# Designing a minibinder against a DNA polymerase V subunit

A cysteine stands out at this site, sitting in a strand near the target's C-terminus with its backbone available for pairing. The target is the autoproteolytic subunit of translesion error-prone DNA polymerase V from Comamonadaceae, and the design is a 77-residue minibinder. All structures and binding effects here are computed predictions, not measurements.

Target sequence: MYSNRLLSGLPVPVTASPTALPLAECPVRAGFPSPAEDFGSERLDLSGILIEHPHATYLLRVAGPSMREYGIDDGDLIVVDRSITARHAHIVVATVDGEFTVKFLFSAGGMVRLKAGNPTYPDIVPKENQTLEIWGVVTSCIKRFAR

Starting binder: SDEKEIRRIARILRRVLAFLRENGVTLPPGTRMKEPIEIDDEDEDEEDEDEEFEIEIEARYKPGGRTIIYIYVRVRN

Computed backbone of the complex, before any changes:
Amino acid sequence: MYSNRLLSGLPVPVTASPTALPLAECPVRAGFPSPAEDFGSERLDLSGILIEHPHATYLLRVAGPSMREYGIDDGDLIVVDRSITARHAHIVVATVDGEFTVKFLFSAGGMVRLKAGNPTYPDIVPKENQTLEIWGVVTSCIKRFAR
Amino acid sequence: SDEKEIRRIARILRRVLAFLRENGVTLPPGTRMKEPIEIDDEDEDEEDEDEEFEIEIEARYKPGGRTIIYIYVRVRN
């Protein structure tokens, strides 16, 4: 899969070969700050959120700053699930004129458009003779710190 | 190459997923946030050092929208 305007390459599926987990460690510790929600009485099922459908889930590298306001920066990897039906307010990978792009899906009030998370980028509204194709829904973003 | 790096990260993600599944697929409220995760050298196609990674997972609720999960990967000293 391609997910950026500067690079090309095939997506790498996350379902490639498996194995026994190397972790003899204790249970996962996690802090889950939610700016708008309190997790006080409710558990978060991470495996169902992160990779619900491993055979339909891909890693793609983000190029450019068009989604910066969503905390998705140039060089990040996004986890994209192709089996999820895209709905309003999902962040999606879409194809427009054969190129992949990452955008916020606005689909409400009978209106559909792809919006950037960066005010310097224009919205994308499909033309009548152009197909907007949602390739997949972004479920997570991997922030890697270089060594 | 870029493709090699992406495949390495995919291996890390698969390890994280498998770990989460094996440990009951949930994080109880009040569970704290960090676990060292070593990259397993079981994949014969790659030469990886045994490095400890600190994984933090954050769920952000976007206004008017959906939760996005952010996975922070740091090399531990």
């Amino acid at each position: 899969m391609y997910s950026n305007r500067l690079l090309s390459g095939l997506p790498v599926p996350v379902t490639a070969s498996p194995t026994a987990l190397p972790l003899a460690e204790c249970p996962v510790r996690a802090g889950f700050p939610s700016p708008a929600e309190d997790f006080g009485s409710e558990r978060l099922d991470l495996s169902g959120i992160l990779i619900e459908h491993p055979h339909a889930t891909y890693l793609l590298r983000v190029a450019g700053p068009s989604m910066r306001e969503y905390g998705i920066d140039d060089g990040d990897l996004i986890v994209v699930d192709r089996s999820i039906t895209a709905r309003h307010a999902h962040i999606v990978v879409a194809t427009v004129d054969g190129e992949f792009t990452v955008k916020f899906l606005f689909s409400a009030g009978g209106m559909v458009r792809l919006k950037a998370g960066n005010p310097t980028y224009p919205d994308i509204v499909p033309k009548e003779n152009q197909t907007l194709e949602i390739w997949g829904v972004v479920t997570s973003c991997i922030k890697r710190f270089a060594r | 190459s870029d493709e090699k790096e992406i495949r390495r990260i995919a291996r890390i993600l698969r390890r994280v997923l498998a770990f989460l599944r094996e440990n009951g697929v949930t994080l109880p409220p009040g569970t704290r946030m960090k676990e060292p995760i070593e990259i397993d050298d079981e994949d014969e196609d790659e030469e990886d050092e045994d490095e400890e990674f600190e994984i933090e997972i954050e769920a952000r609720y976007k206004p008017g929208g959906r939760t996005i999960i952010y996975i922070y990967v740091r090399v531990r000293n």

At the start, binder strand 3 pairs with the target strand around that cysteine, C141. Binder helix 1 covers a hydrophobic patch including target L59, L77 and I142, and the following loop runs along target R43 to L46. Each variant is made from the parent sequence, meaning the best design so far, and compared with it.

## E5Y/K34Q

Introduced into this binder, E5Y/K34Q is a predicted setback for binding. In helix 1, E5 forms salt bridges with target R61 and R144, while K34 in strand 1 has no steady contact. The variant cannot be placed reliably on the target. Losing the acid between those arginines is the likely cause, though the swaps aren't separated. The parent stays.

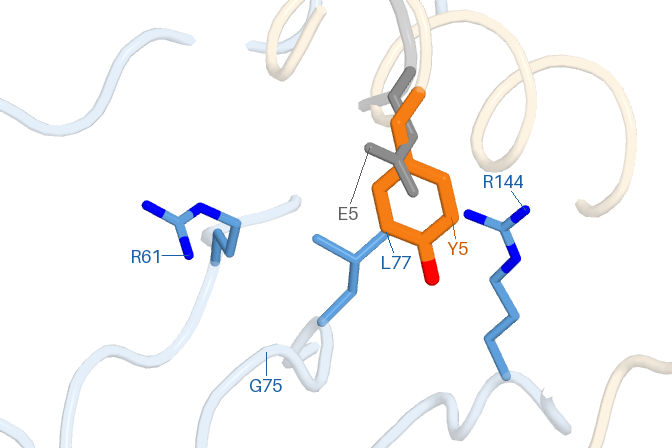
Binder E5Y near target R61 and R144, with the old side chain gray, the new one orange and target residues blue. Here and below, any dashes link polar atoms that lie close in one sampled model; a bond that most other predictions lack is treated as absent in the text.

## D40A/I68F

There is reason to expect that D40A/I68F makes binding stronger. In strand 3, I68 rests on target I91 and S140; phenylalanine keeps those and also reaches I72, V138, T139 and C141. Binder position 40, in strand 1, has no steady contact either way. The ring probably fills this largely hydrophobic pocket better, although the pose also shifts and binder E51 loses its salt bridge to target R147. Both swaps carry forward.

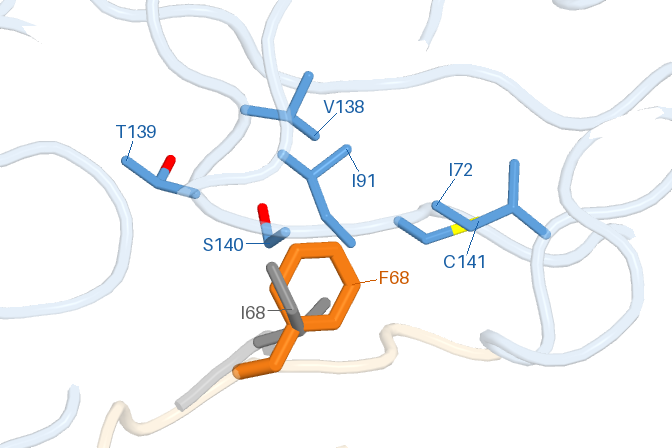
Binder I68F among target I72, I91 and V138 to C141.

## V75P

In simulations of the complex, the V75P variant is predicted to bind more favorably than the parent sequence. At the end of strand 3, valine only grazes target R144, whereas proline sits against target R147. Proline has no backbone NH to donate, but this position lies past the paired stretch, so its rigidity may come cheaply. V75P is kept.

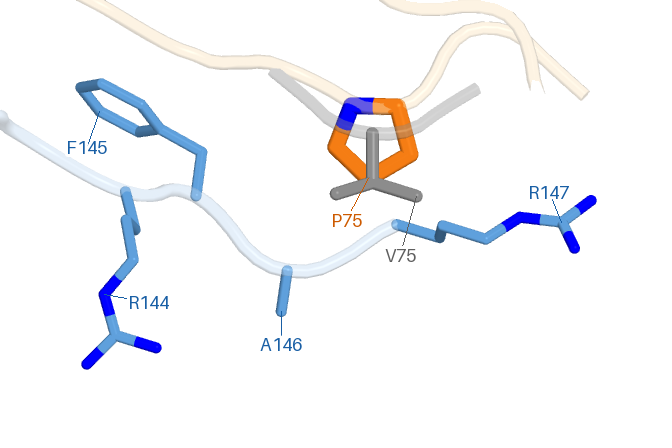
Binder V75P beside target R144 to R147.

## E3F/F68D

So here's the deal with the E3F/F68D variant: it is predicted to bind far worse. E3 in helix 1 has no lasting target contact, but F68 fills the pocket lined by target I72, I91 and V138. No dependable pose emerges for the variant. The likeliest explanation is that aspartate removes the ring and puts a charge among nonpolar groups. Neither swap is kept.

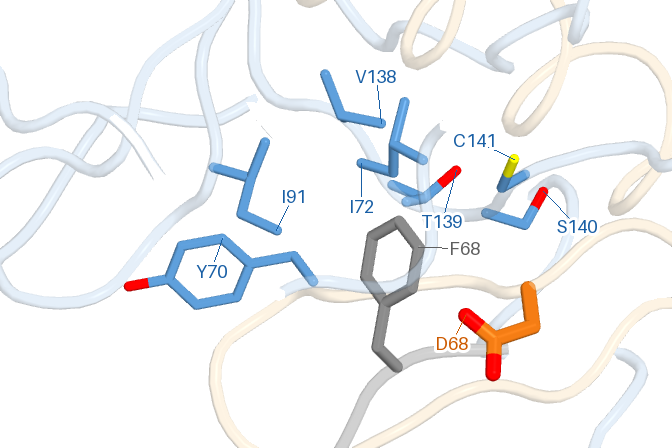
Binder F68D, overlaid on the parent's pose, with target I72, I91, V138 and C141.

## D2H/V25I

Introduced together, D2H and V25I are a setback for modelled binding. In helix 1, the D2 salt bridge to target R61 becomes a histidine hydrogen bond. In the loop, V25 leans on target F32, while isoleucine only brushes target L44 and L46, and neighboring binder T26 loses its hydrogen bonds to target R43. Either swap could be responsible, and both are dropped.

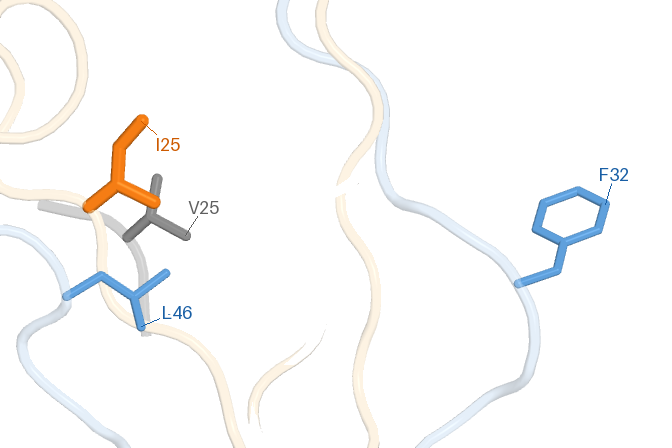
Binder V25I with target F32 and L46.

## E42Y/I71E

Expect E42Y/I71E to make binding much weaker. Binder E42 is a loop residue without a steady partner. I71, in the middle of strand 3, nestles against target L50 and I142 while its backbone pairs with target C141 and K143. The variant has no trustworthy pose, plausibly because glutamate is costly to bury there. The parent is unchanged.

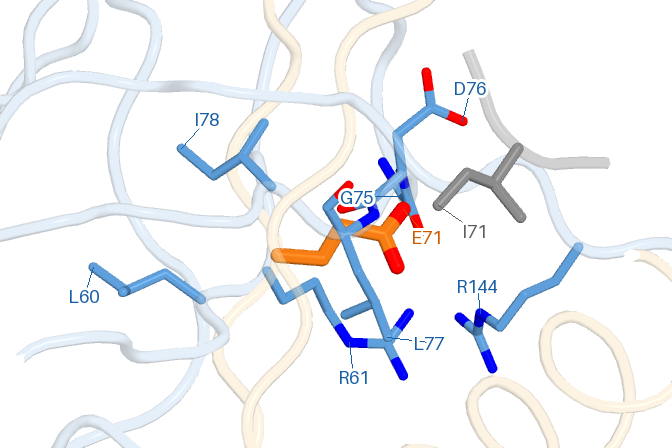
Binder I71E, overlaid on the parent's pose, with target R61, L77 and R144.

## L27F/P75V

In the simulated complex, L27F/P75V is predicted to bind less favorably than the parent sequence. Loop residue 27 keeps its backbone hydrogen bond to target L44 and its contact with L46. Valine at 75 gives up proline's contact with target R147 and just skims F145. Since V75P helped on its own, reversing it is the natural suspect. Both swaps are left behind.

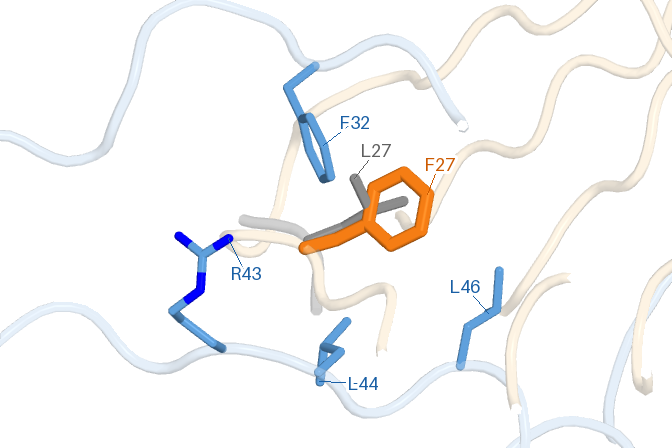
Binder L27F near target F32, R43, L44 and L46.

## L17A/P36Y

Here's the deal with L17A/P36Y: it is predicted to bind better. In helix 1, L17 touches target S47 and I51, while alanine touches L50 and I51. Binder A10 and R14 also gain contact with target V14. Position 36 in strand 1 stays peripheral, glancing off target C26 and P27 before and R29 and A30 after. A smaller residue may let the helix settle, but neither swap is isolated. Both join the parent.

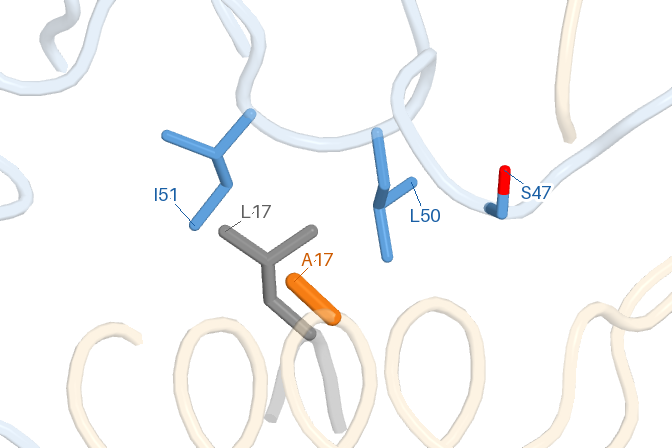
Binder L17A with target S47, L50 and I51.

## R7M/L27W

Introduced into this binder, R7M/L27W is a neutral change for predicted binding. In helix 1, R7 hardly reaches target V12, while methionine lies on target A16 and P18. Tryptophan preserves the loop contacts of L27 with target L44 and L46, but binder V25 loses its backbone bond to L46. Gains and losses may cancel, and the parent stays.

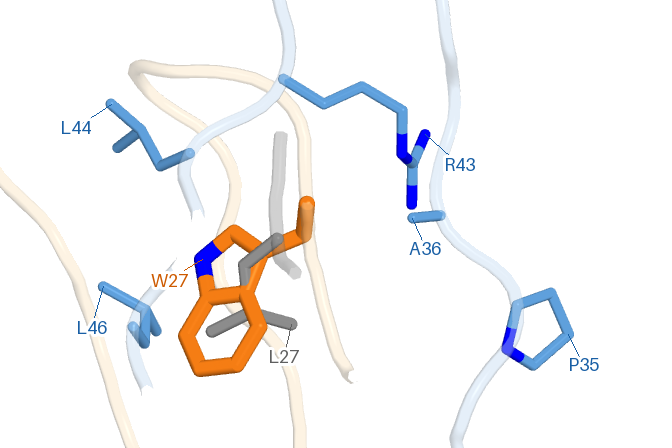
Binder L27W near target P35, A36, L44 and L46.

## V25N/Y70W

There is reason to expect that V25N/Y70W makes binding neither stronger nor weaker. Asparagine retains the loop's backbone bond to target L46 and adds contact with S47. In strand 3, tryptophan covers target G71 and C141 as tyrosine does, with its hydrogen bond moving from the backbone of the target's own Y70 to that of G71. The main contacts survive, and neither swap is adopted.

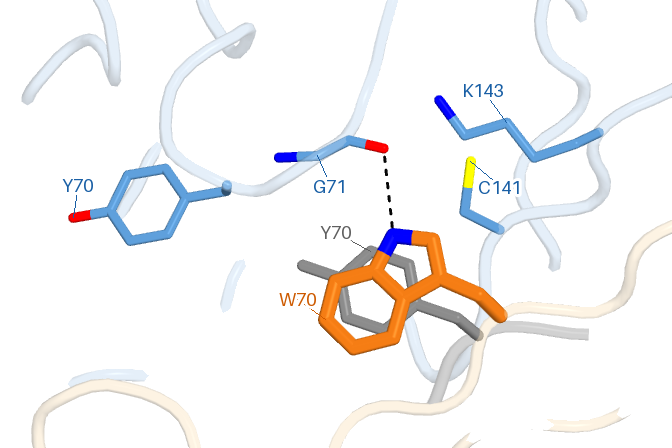
Binder Y70W with target Y70, G71, C141 and K143.

## E35K

In simulations, the E35K variant is computed to bind about as favorably as the parent sequence. Neither side chain at this strand 1 position holds on to the target, which probably explains why reversing the charge matters so little. E35 stays.

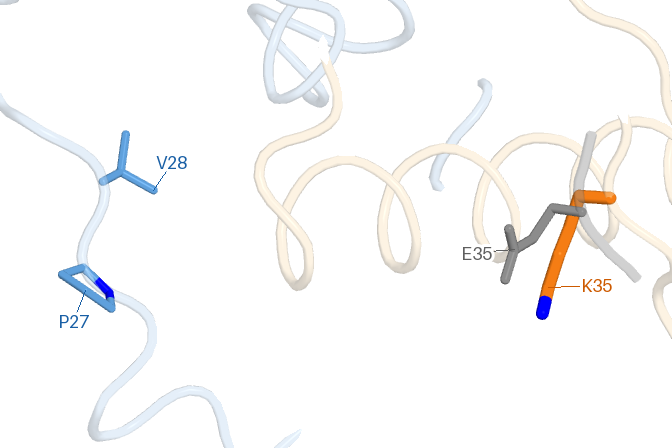
Binder E35K with target P27 and V28.

## R14Q/R15K

The deal with R14Q/R15K is that predicted binding is about the same. In helix 1, glutamine loses the packing of R14 against target V14, T15 and I51 but still hydrogen-bonds to the V14 backbone. Lysine loses only the faint contact of R15 with target C26. Neither arginine seems essential, though the parent retains both.

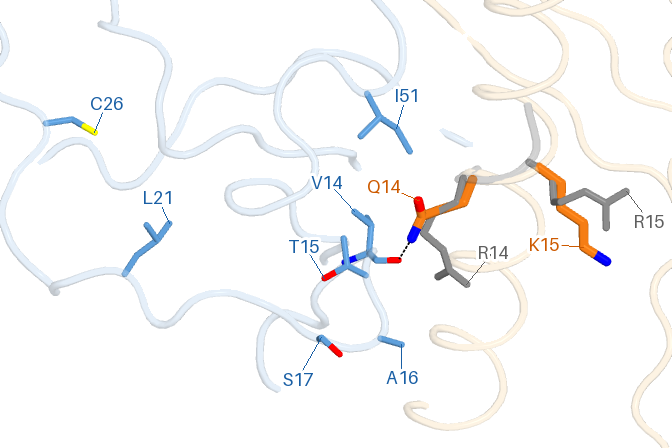
Binder R14Q/R15K near target V14, T15, C26 and I51.

## D2E

Introduced alone, D2E is computed to be neutral for binding. Both acids form a salt bridge from helix 1 to target R61, and the longer glutamate also lies against it. The shared charge apparently matters more than the reach. D2 remains.

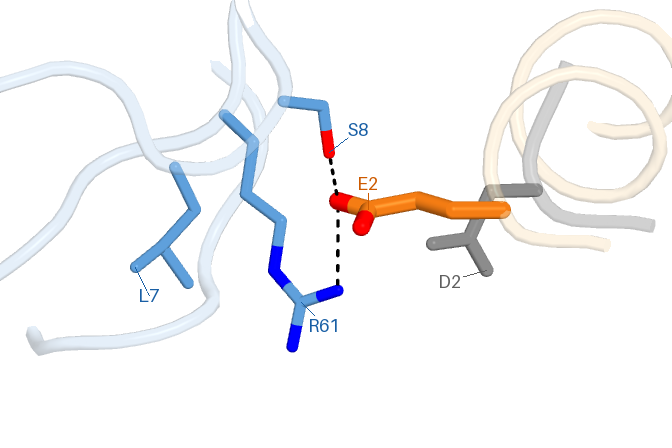
Binder D2E with target L7, S8 and R61.

## L20I

Expect L20I to leave binding about where it is. Both isomers contact target L46 and L50 from helix 1, so this patch seems to accept either branching pattern, even though binder L13 loses touch with target I142. The parent keeps L20.

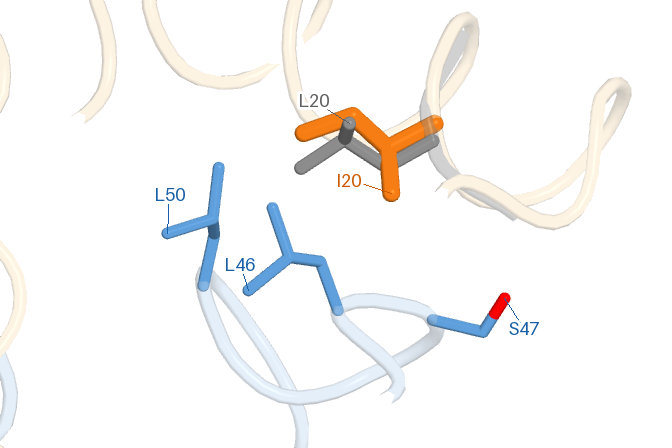
Binder L20I beside target L46, S47 and L50.

## L13R

In simulations of the complex, L13R is predicted to bind far less favorably than the parent sequence. L13 points from helix 1 into a greasy cluster of target V14, L50, I51, V79 and I142. With arginine, no reliable bound arrangement is found, presumably because a long, charged side chain cannot be buried there. L13 stays.

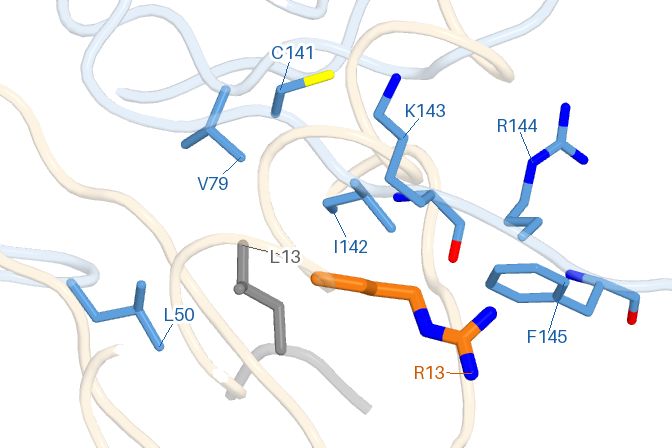
Binder L13R, overlaid on the parent's pose, with target L50, V79 and I142.

## T67P/Y70M

So here's the deal with T67P/Y70M: it is modelled to bind better. Proline keeps threonine's contact with target L44 and may stiffen the loop entering strand 3. Methionine gives up the hydrogen bond to the target Y70 backbone, still covers target G71 and C141, and adds K143, whose long side chain can suit a flexible nonpolar neighbor. Binder A59 and I69 gain contact with target L44 and L46, respectively. The credit can't be divided, and both swaps carry forward.

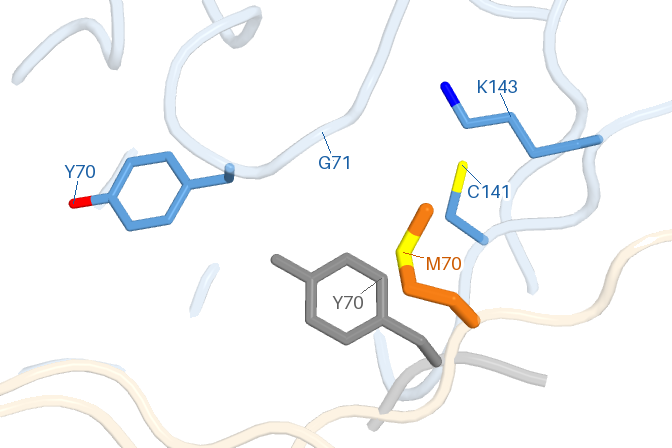
Binder Y70M with target Y70, G71, C141 and K143.

## I69T/R74S

Introduced into strand 3, I69T/R74S is a predicted setback for binding. Threonine preserves the backbone bonds to target T139 and C141 but loses isoleucine's packing against target L46, I49 and S140. Serine scarcely reaches target F145, on which R74 rests. Both swaps shed side-chain contact, so either may contribute. Neither is kept.

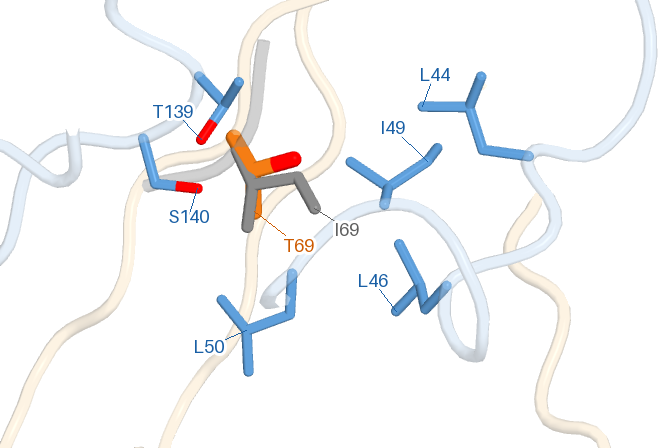
Binder I69T among target L46, I49, T139 and S140.

## The resulting design

The best design is the T67P/Y70M variant, which carries L17A/P36Y/D40A/T67P/I68F/Y70M/V75P in all. It is predicted to bind far better than the start, with a confidently modelled interface.

Final sequence: SDEKEIRRIARILRRVAAFLRENGVTLPPGTRMKEYIEIADEDEDEEDEDEEFEIEIEARYKPGGRPFIMIYVRPRN

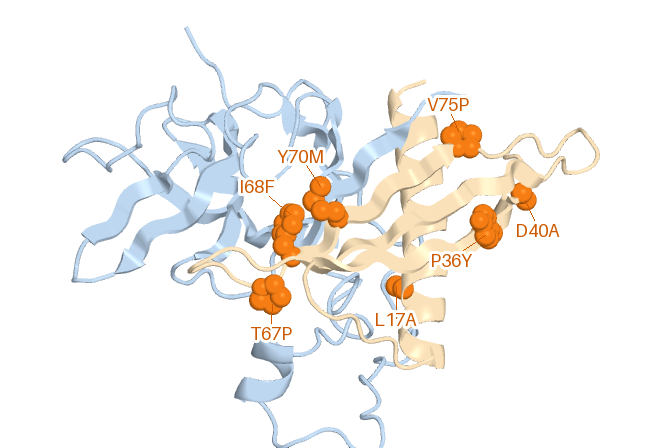
The final complex, with the target pale blue, the binder pale orange and side chains that differ from the start as orange spheres.

## What this target wants

The predictions favor a binder strand that pairs with target T139 to F145 through I69, I71 and V73, backed by hydrophobic side chains. They favor an aromatic ring at binder position 68, isoleucine at 69 and 71, and proline at 75, just beyond the pairing. P67 with M70 is also favored, though only tested as a pair.

On helix 1, they favor nonpolar I6, I9, L13 and L20 facing the target, with acids at 2 and 5 for target R61 and R144. A small residue at binder position 17 does well alongside Y36. The loop at binder 25 to 27 holds target R43 to L46 largely through its backbone, and binder positions 14, 15 and 35 tolerate the swaps tried.

Above all, the predictions argue against charge at binder position 13 and, judging from paired swaps, at 68 and 71. Variants that remove the helix's acids at 2 or 5, or trim the side chains at 69 and 74, also fare worse, so intact backbone pairing appears to be only part of what this site needs.